Q: What are the two sequences?

A: The target is bacterial integration host factor subunit beta: MIKKEMISRISEEVNLSQKDVKKVLQGVFDNIKSSLIKGERVELRNFGVFKLRTRRERKRRNPRTGEGVLVPAHKVVVFKPARTLRKRVK

The starting design is a three-helix minibinder: SEAEKEIEELVEKLEKLEKKLEKKLDNAKSRSEKIEALADFNEEFSDAMEEYLDNADIGDSDKAWKKLDELNEDLFIYGTYAMILKAKQ

Modelled complex:
């Protein structure tokens, strides 16, 4: 679930609608994902590191039809916040 | 399944951390206090996520993977808020 309270706090802080804030955040995340898919590690100094984790290939069955479906391996984004959040950034 | 139980336990732990964070943010009197609350939260949240990923067998549970994706997006949003506050100091 998208964190409504956090979107609201960001919206107030930057004086933008919650709708616009969500749109910007999704755009940033999507662009980071595109860079990671190219095989690049995305590190934002004093913010964090974005990595890919591979979700392995799976077999699933459609519960309504009983048909077997192969869900291919795919990648998901994992974000690791920077340890230096407390420290003043130079 | 066992993977689903483990992810649900993680989610409950992280929800407690989120409630603690929201209380601290509501009571904070300065951007510095908010940044410190977010720093505490980021460390605790990240540590819990890493511990889960190191020890749990996620397997191929759609529910567990979906929850993990949602948690990572949440962590990004919390980090973005912290960076916005730091940029305004």
């Amino acid at each position: 679930m998208i964190k409504k309270e956090m979107i609201s706090r960001i919206s107030e802080e930057v004086n933008l609608s919650q709708k616009d804030v969500k749109k910007v955040l999704q755009g940033v995340f999507d662009n980071i994902k595109s860079s990671l898919i190219k095989g690049e590690r995305v590190e934002l100094r004093n913010f964090g590191v974005f990595k890919l984790r591979t979700r392995r290939e799976r077999k699933r069955r459609n519960p309504r039809t009983g048909e077997g479906v192969l869900v291919p391996a795919h990648k998901v984004v994992v974000f690791k916040p920077a340890r230096t959040l407390r420290k003043r950034v130079k | 399944s066992e993977a689903e139980k483990e992810i649900e336990e993680l989610v409950e732990k992280l929800e407690k951390l989120e409630k603690k964070l929201e209380k601290k943010l509501d009571n904070a009197k300065s951007r510095s206090e908010k940044i410190e609350a977010l720093a505490d939260f980021n460390e605790e949240f990240s540590d819990a996520m890493e511990e889960y990923l190191d020890n749990a067998d996620i397997g191929d549970s759609d529910k567990a993977w979906k929850k993990l994706d949602e948690l990572n997006e949440d962590l990004f949003i919390y980090g973005t808020y912290a960076m916005i506050l730091k940029a305004k100091q």

Q: Where do they meet?

A: The binder's third helix lies across the target's hydrophobic M6, I10, L25, F29, F47 and F50, while acidic binder residues reach surrounding arginines and lysines. Every verdict on binding comes from a prediction, with structures and outcomes alike computed rather than measured.

Q: What does E50Y do in the binder's second helix?

A: The modelled interface deteriorates sharply. E50 forms a salt bridge with target K80, which neutral tyrosine cannot replace. The mutant has no reliable placement, so its own contacts are unknown.

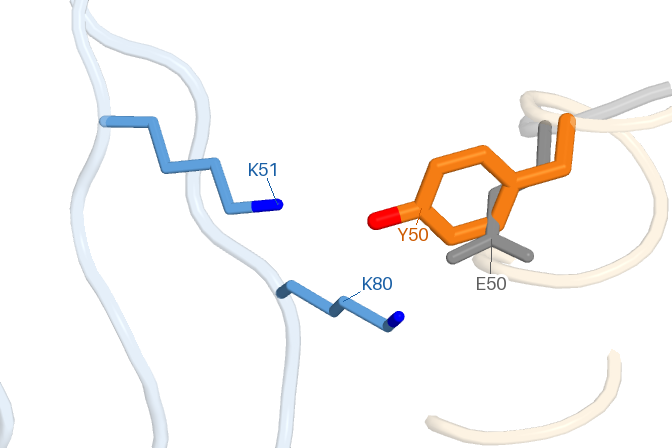
E50Y overlaid on the earlier pose near target K51 and K80, with the old side chain gray, the new one orange and target residues blue. In every panel, a dashed line is a polar contact in that particular model; the description keeps to bonds found in a majority of the models.

Q: And L53H + D60A?

A: The pair comes out far behind in the prediction. L53, in the second helix, rests against target R53, and the loop's D60 against target R58. Losing nonpolar packing or a negative charge could each matter, but the mutant's uncertain pose settles nothing.

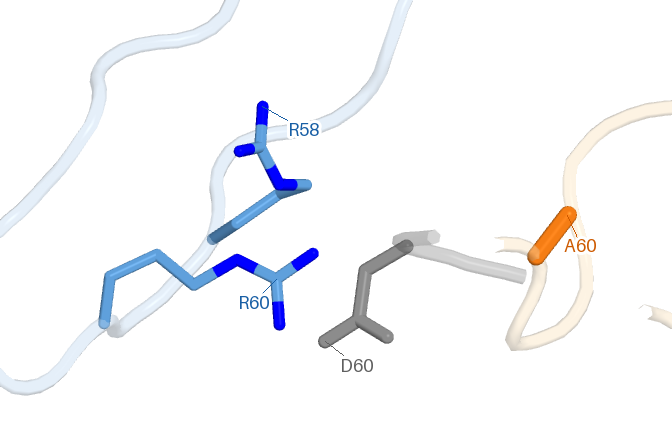
D60A overlaid near target R58 and R60.

Q: How about M83N, in the third helix?

A: It is a much poorer predicted binder, with no dependable pose. Methionine lies against target F47, and short, polar asparagine probably covers that ring badly.

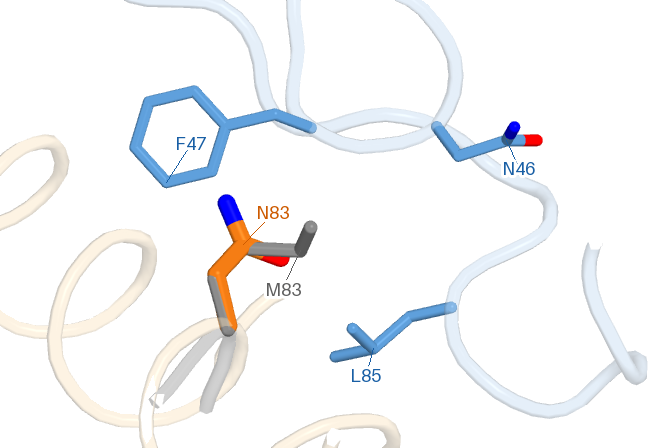
M83N overlaid near target N46, F47 and L85.

Q: Next door, I84V?

A: This is computed to be strongly unfavorable. Isoleucine fits against target I10, E13 and V14. Valine is just one carbon smaller, yet the binder's placement becomes uncertain, suggesting a need for isoleucine's full reach.

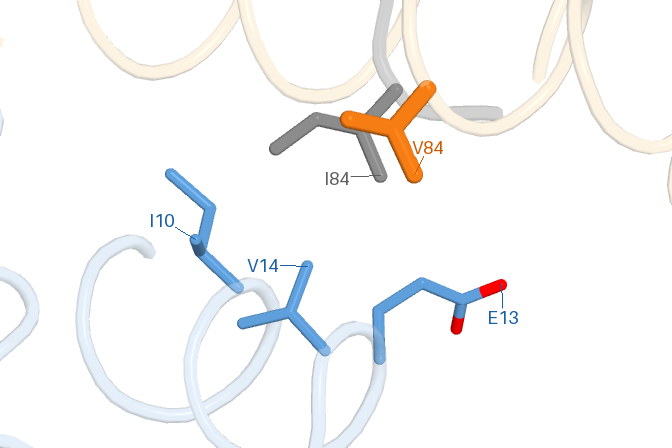
I84V overlaid near target I10, E13 and V14.

Q: What about F76W, on the same helix?

A: It is predicted to be very harmful. Phenylalanine nestles among target V28, F29, F47 and F50. Tryptophan yields no trustworthy pose, perhaps because its larger ring overfills the pocket.

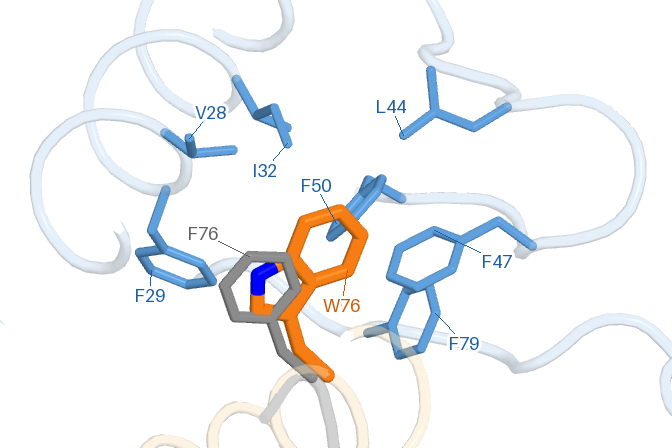
F76W overlaid among target V28, F29, F47 and F50.

Q: And G59V, in the loop before that helix?

A: The mutant falls far behind in the prediction and lacks a settled pose. Glycine only grazes target R56, so contacts don't explain this. The loop may need a backbone shape that branched valine resists.

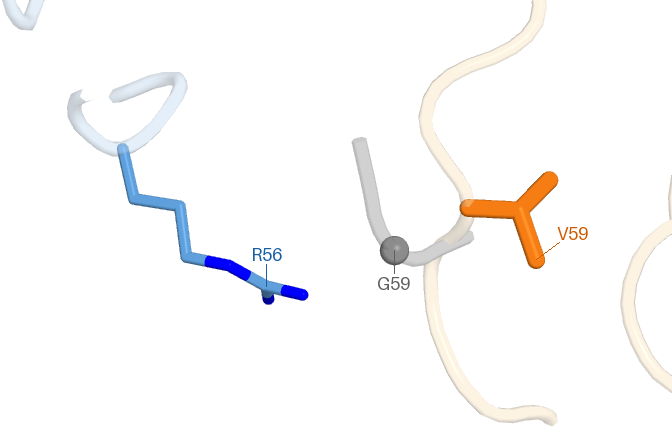
G59V overlaid near target R56.

Q: What happens with N42L, in the second helix?

A: The modelled interface improves, and this mutant becomes the incumbent. Asparagine touches target L85, whereas leucine meets target P81, plausibly a good nonpolar match. Elsewhere, binder D54 gains a salt bridge to target R53, while binder D62 loses those to target R55 and R58.

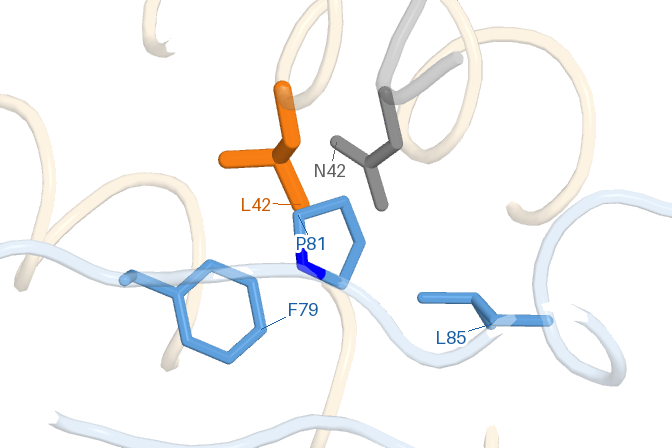
N42L beside target F79, P81 and L85.

Q: With that carried forward, what does F76D do?

A: It makes a far poorer predicted binder, with no credible pose. The incumbent's phenylalanine contacts target L25, V28, F29, I32 and F50, an oily setting for a charge. Together with tryptophan's result, this suggests that both size and hydrophobicity matter.

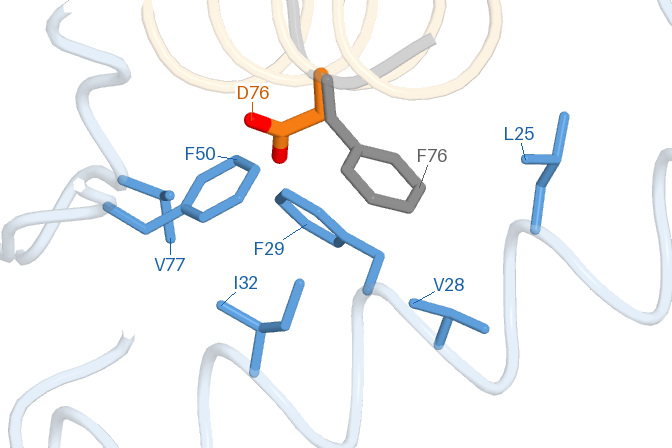
F76D overlaid among target L25, V28, F29, I32 and F50.

Q: D26G, in the first helix?

A: It is predicted to be harmless, and the incumbent stays. Aspartate pairs with target R9 but also sits near negative target E5. Glycine scarcely touches R9, so lost attraction and relieved repulsion may cancel.

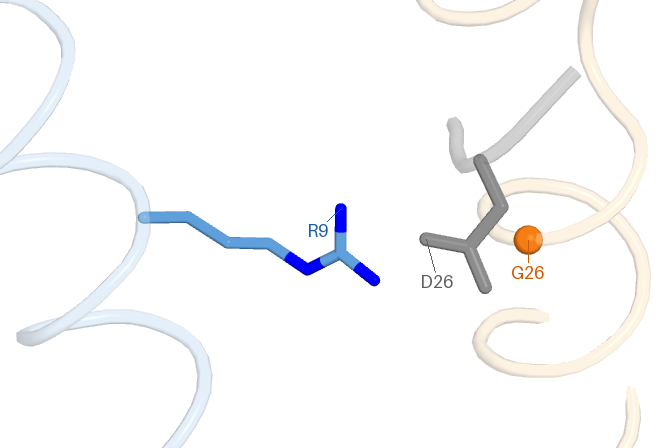
D26G beside target R9.

Q: How does I58W + I84D fare?

A: The modelled interface deteriorates badly, leaving no reliable pose. The loop's I58 merely brushes target R55, while I84 sits on target I10, E13 and V14. Aspartate there would trade hydrophobic packing for a charge beside E13, a likely problem, though tryptophan may contribute.

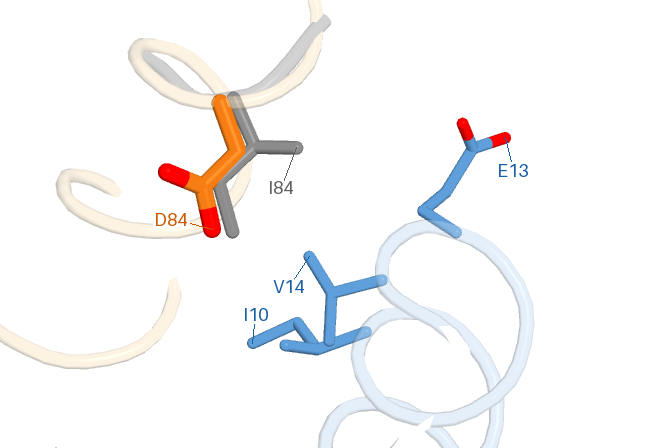
I84D overlaid near target I10, E13 and V14.

Q: What about Y78N, in the third helix?

A: It comes out about level in the prediction. Tyrosine touches target I2 and M6, and asparagine keeps only M6, so the ring seems dispensable.

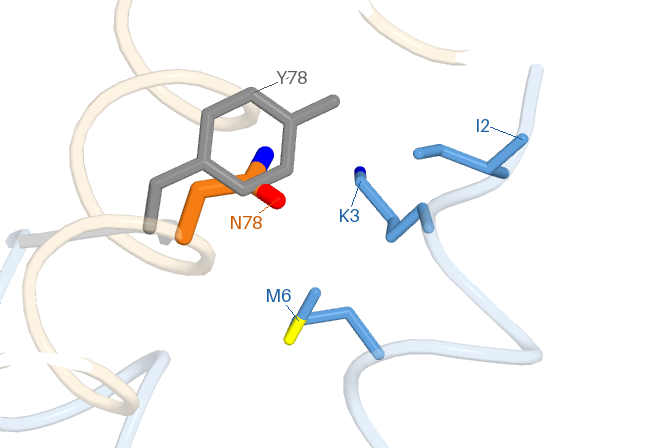
Y78N beside target I2, K3 and M6.

Q: And Y78W?

A: Predicted binding is again essentially unchanged, so neither mutation is kept. Tryptophan retains target M6 and exchanges I2 for R9. This position apparently tolerates very different sizes.

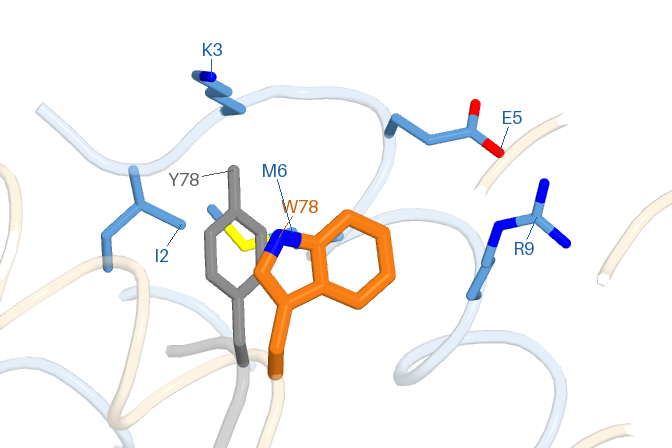
Y78W beside target I2, M6 and R9.

Q: What comes of A56T + Y81Q?

A: The combination is computed to be highly unfavorable. In the loop, alanine skims target R55 and threonine finds no consistent partner. In the third helix, glutamine keeps tyrosine's contacts with target M6 and I10 but loses R9. Salt bridges from binder R31 to target E13 and binder E50 to target K80 also vanish. Losing the ring may matter, but neither mutation is isolated.

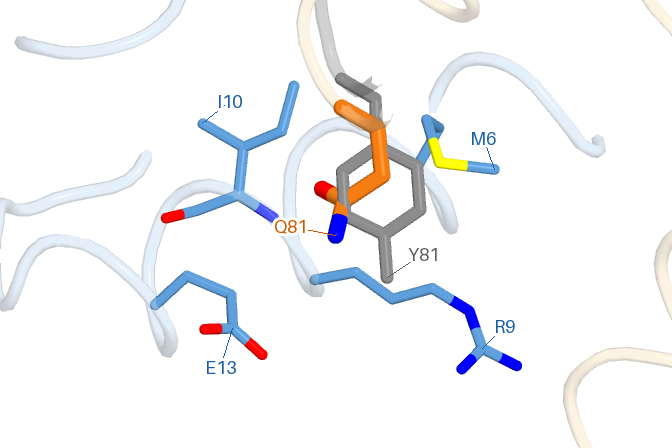
Y81Q beside target M6, R9, I10 and E13.

Q: And E22M + D60Y?

A: The pair is computed to be roughly neutral and is not retained. Methionine, in the first helix, gives up a salt bridge to target R9, removes a like charge near E5, and lies against I2, E5 and M6. Tyrosine trades a salt bridge with target R60 for contact with V69. New packing may offset the lost bridges.

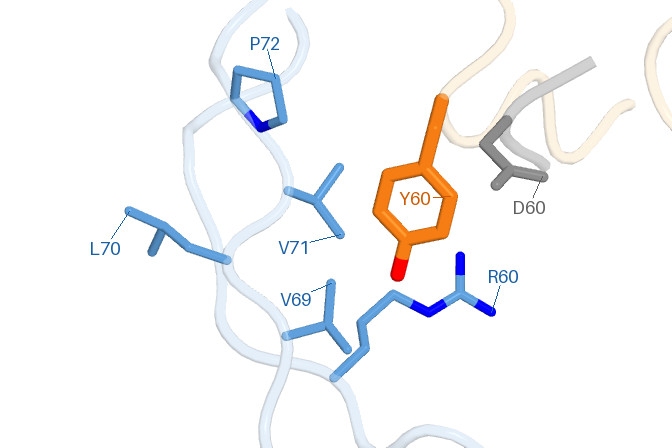
D60Y beside target R60, V69 and V71.

Q: What about F76W + Y81I?

A: This is a much poorer predicted binder, without a convincing pose. It alters both the ring in the target's F29 pocket and the one covering target M6, R9 and I10. F76W alone is already predicted to harm the starting design, so isoleucine's effect remains unknown.

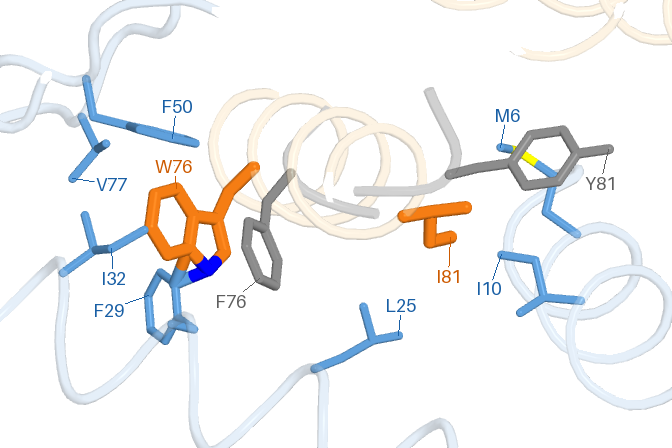
F76W + Y81I among target M6, I10, L25, F29 and F50.

Q: How does M83R do?

A: It lands far behind in the prediction, with its placement unresolved. Arginine has the length that asparagine lacks, but brings charge to where methionine meets target F47. Both results point to a need for a nonpolar side chain.

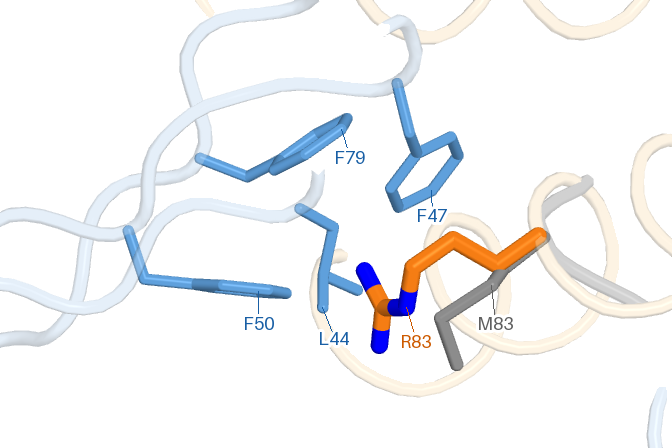
M83R overlaid near target L44, F47, F50 and F79.

Q: And L75K + K88F, both in the third helix?

A: The modelled interface deteriorates, though less drastically. Lysine at 75 still touches target F79, as leucine does, but adds charge beside a hydrophobic ring. Phenylalanine at 88 loses lysine's salt bridge and hydrogen bond to target E13, only skimming E13 and V14. Either could be responsible.

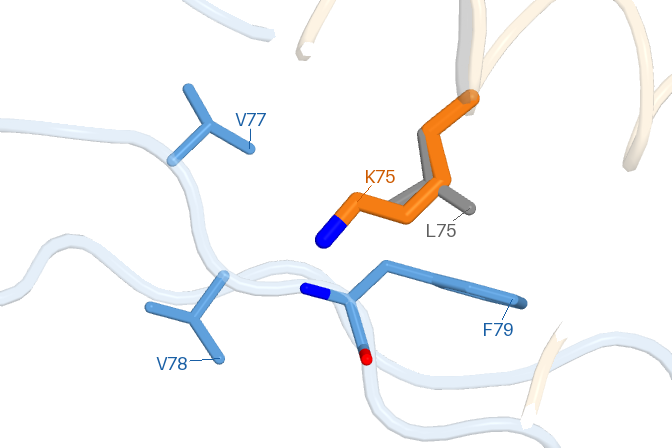
L75K beside target V77, V78 and F79.

Q: What does E22L + G79M do?

A: It is predicted to be very helpful and becomes the incumbent. Glycine, in the third helix, hardly reaches target F47, whereas methionine contacts target F47, F79, P81 and L85, apparently filling a hydrophobic hollow. Leucine at 22 drops the bridge to target R9 and the like charge near E5, resting on I2 and E5. Binder D47 also gains a salt bridge to target R83. G79M looks the likelier contributor, but no mutant separates the two.

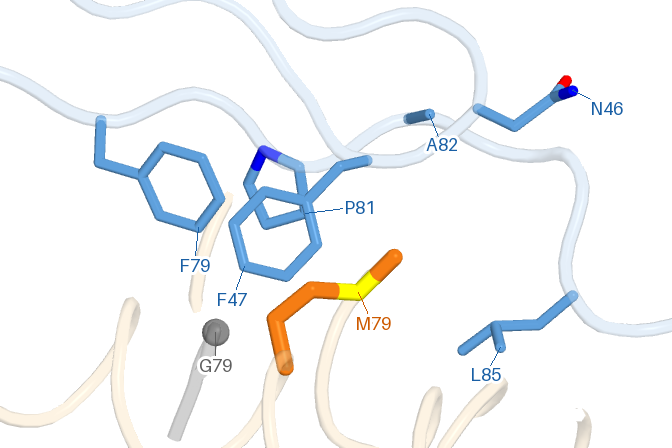
G79M among target F47, F79, P81 and L85.

Q: On that background, what about N72D, in the third helix?

A: It is computed to be strongly unfavorable. Asparagine hydrogen-bonds to the backbone of target V77 and F79, and aspartate keeps only the V77 bond, probably because it can accept hydrogen bonds but not donate them. Binder D47 and E50 also lose their salt bridges to target R83 and K80.

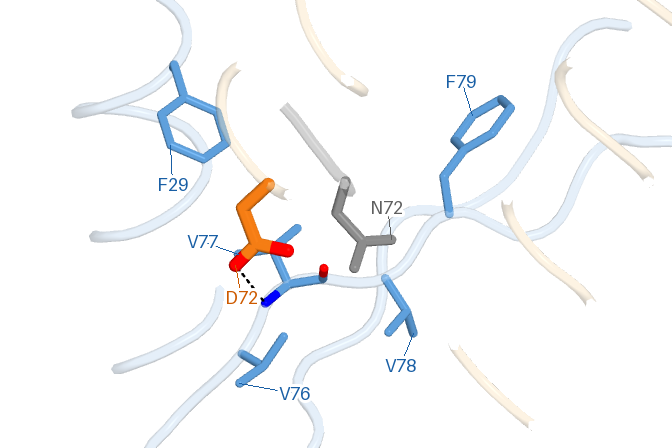
N72D beside target V76, V77, V78 and F79.

Q: Which design is best overall?

A: The one carrying E22L + N42L + G79M, a far better predicted binder than the start: SEAEKEIEELVEKLEKLEKKLLKKLDNAKSRSEKIEALADFLEEFSDAMEEYLDNADIGDSDKAWKKLDELNEDLFIYMTYAMILKAKQ

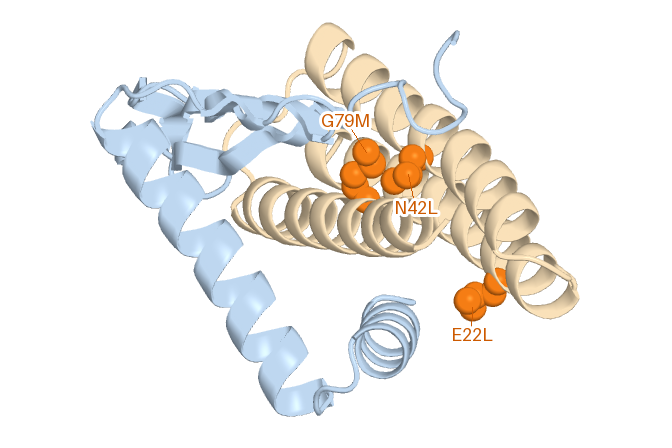
The final complex, with the target pale blue, the binder pale orange and the changed side chains as orange spheres.

Q: So what does this target want from a binder?

A: The predictions favor a closely fitted hydrophobic face on the third helix: phenylalanine at 76 in the target's F29 pocket, methionine at 83 against target F47, and isoleucine at 84 against target I10 and V14. They also favor leucine at 42 and, on evidence from paired mutations only, methionine at 79, leucine at 22 and tyrosine at 81.

Around that core, they favor asparagine at 72 to bond with the target's backbone, glutamate at 50 opposite target K80, and glycine at 59 in the loop. Binder positions 26 and 78 appear more forgiving. The changes to avoid are adding charge or polarity to the hydrophobic core, enlarging the ring at 76, shortening the side chain at 84, and removing the hydrogen-bond donor at 72.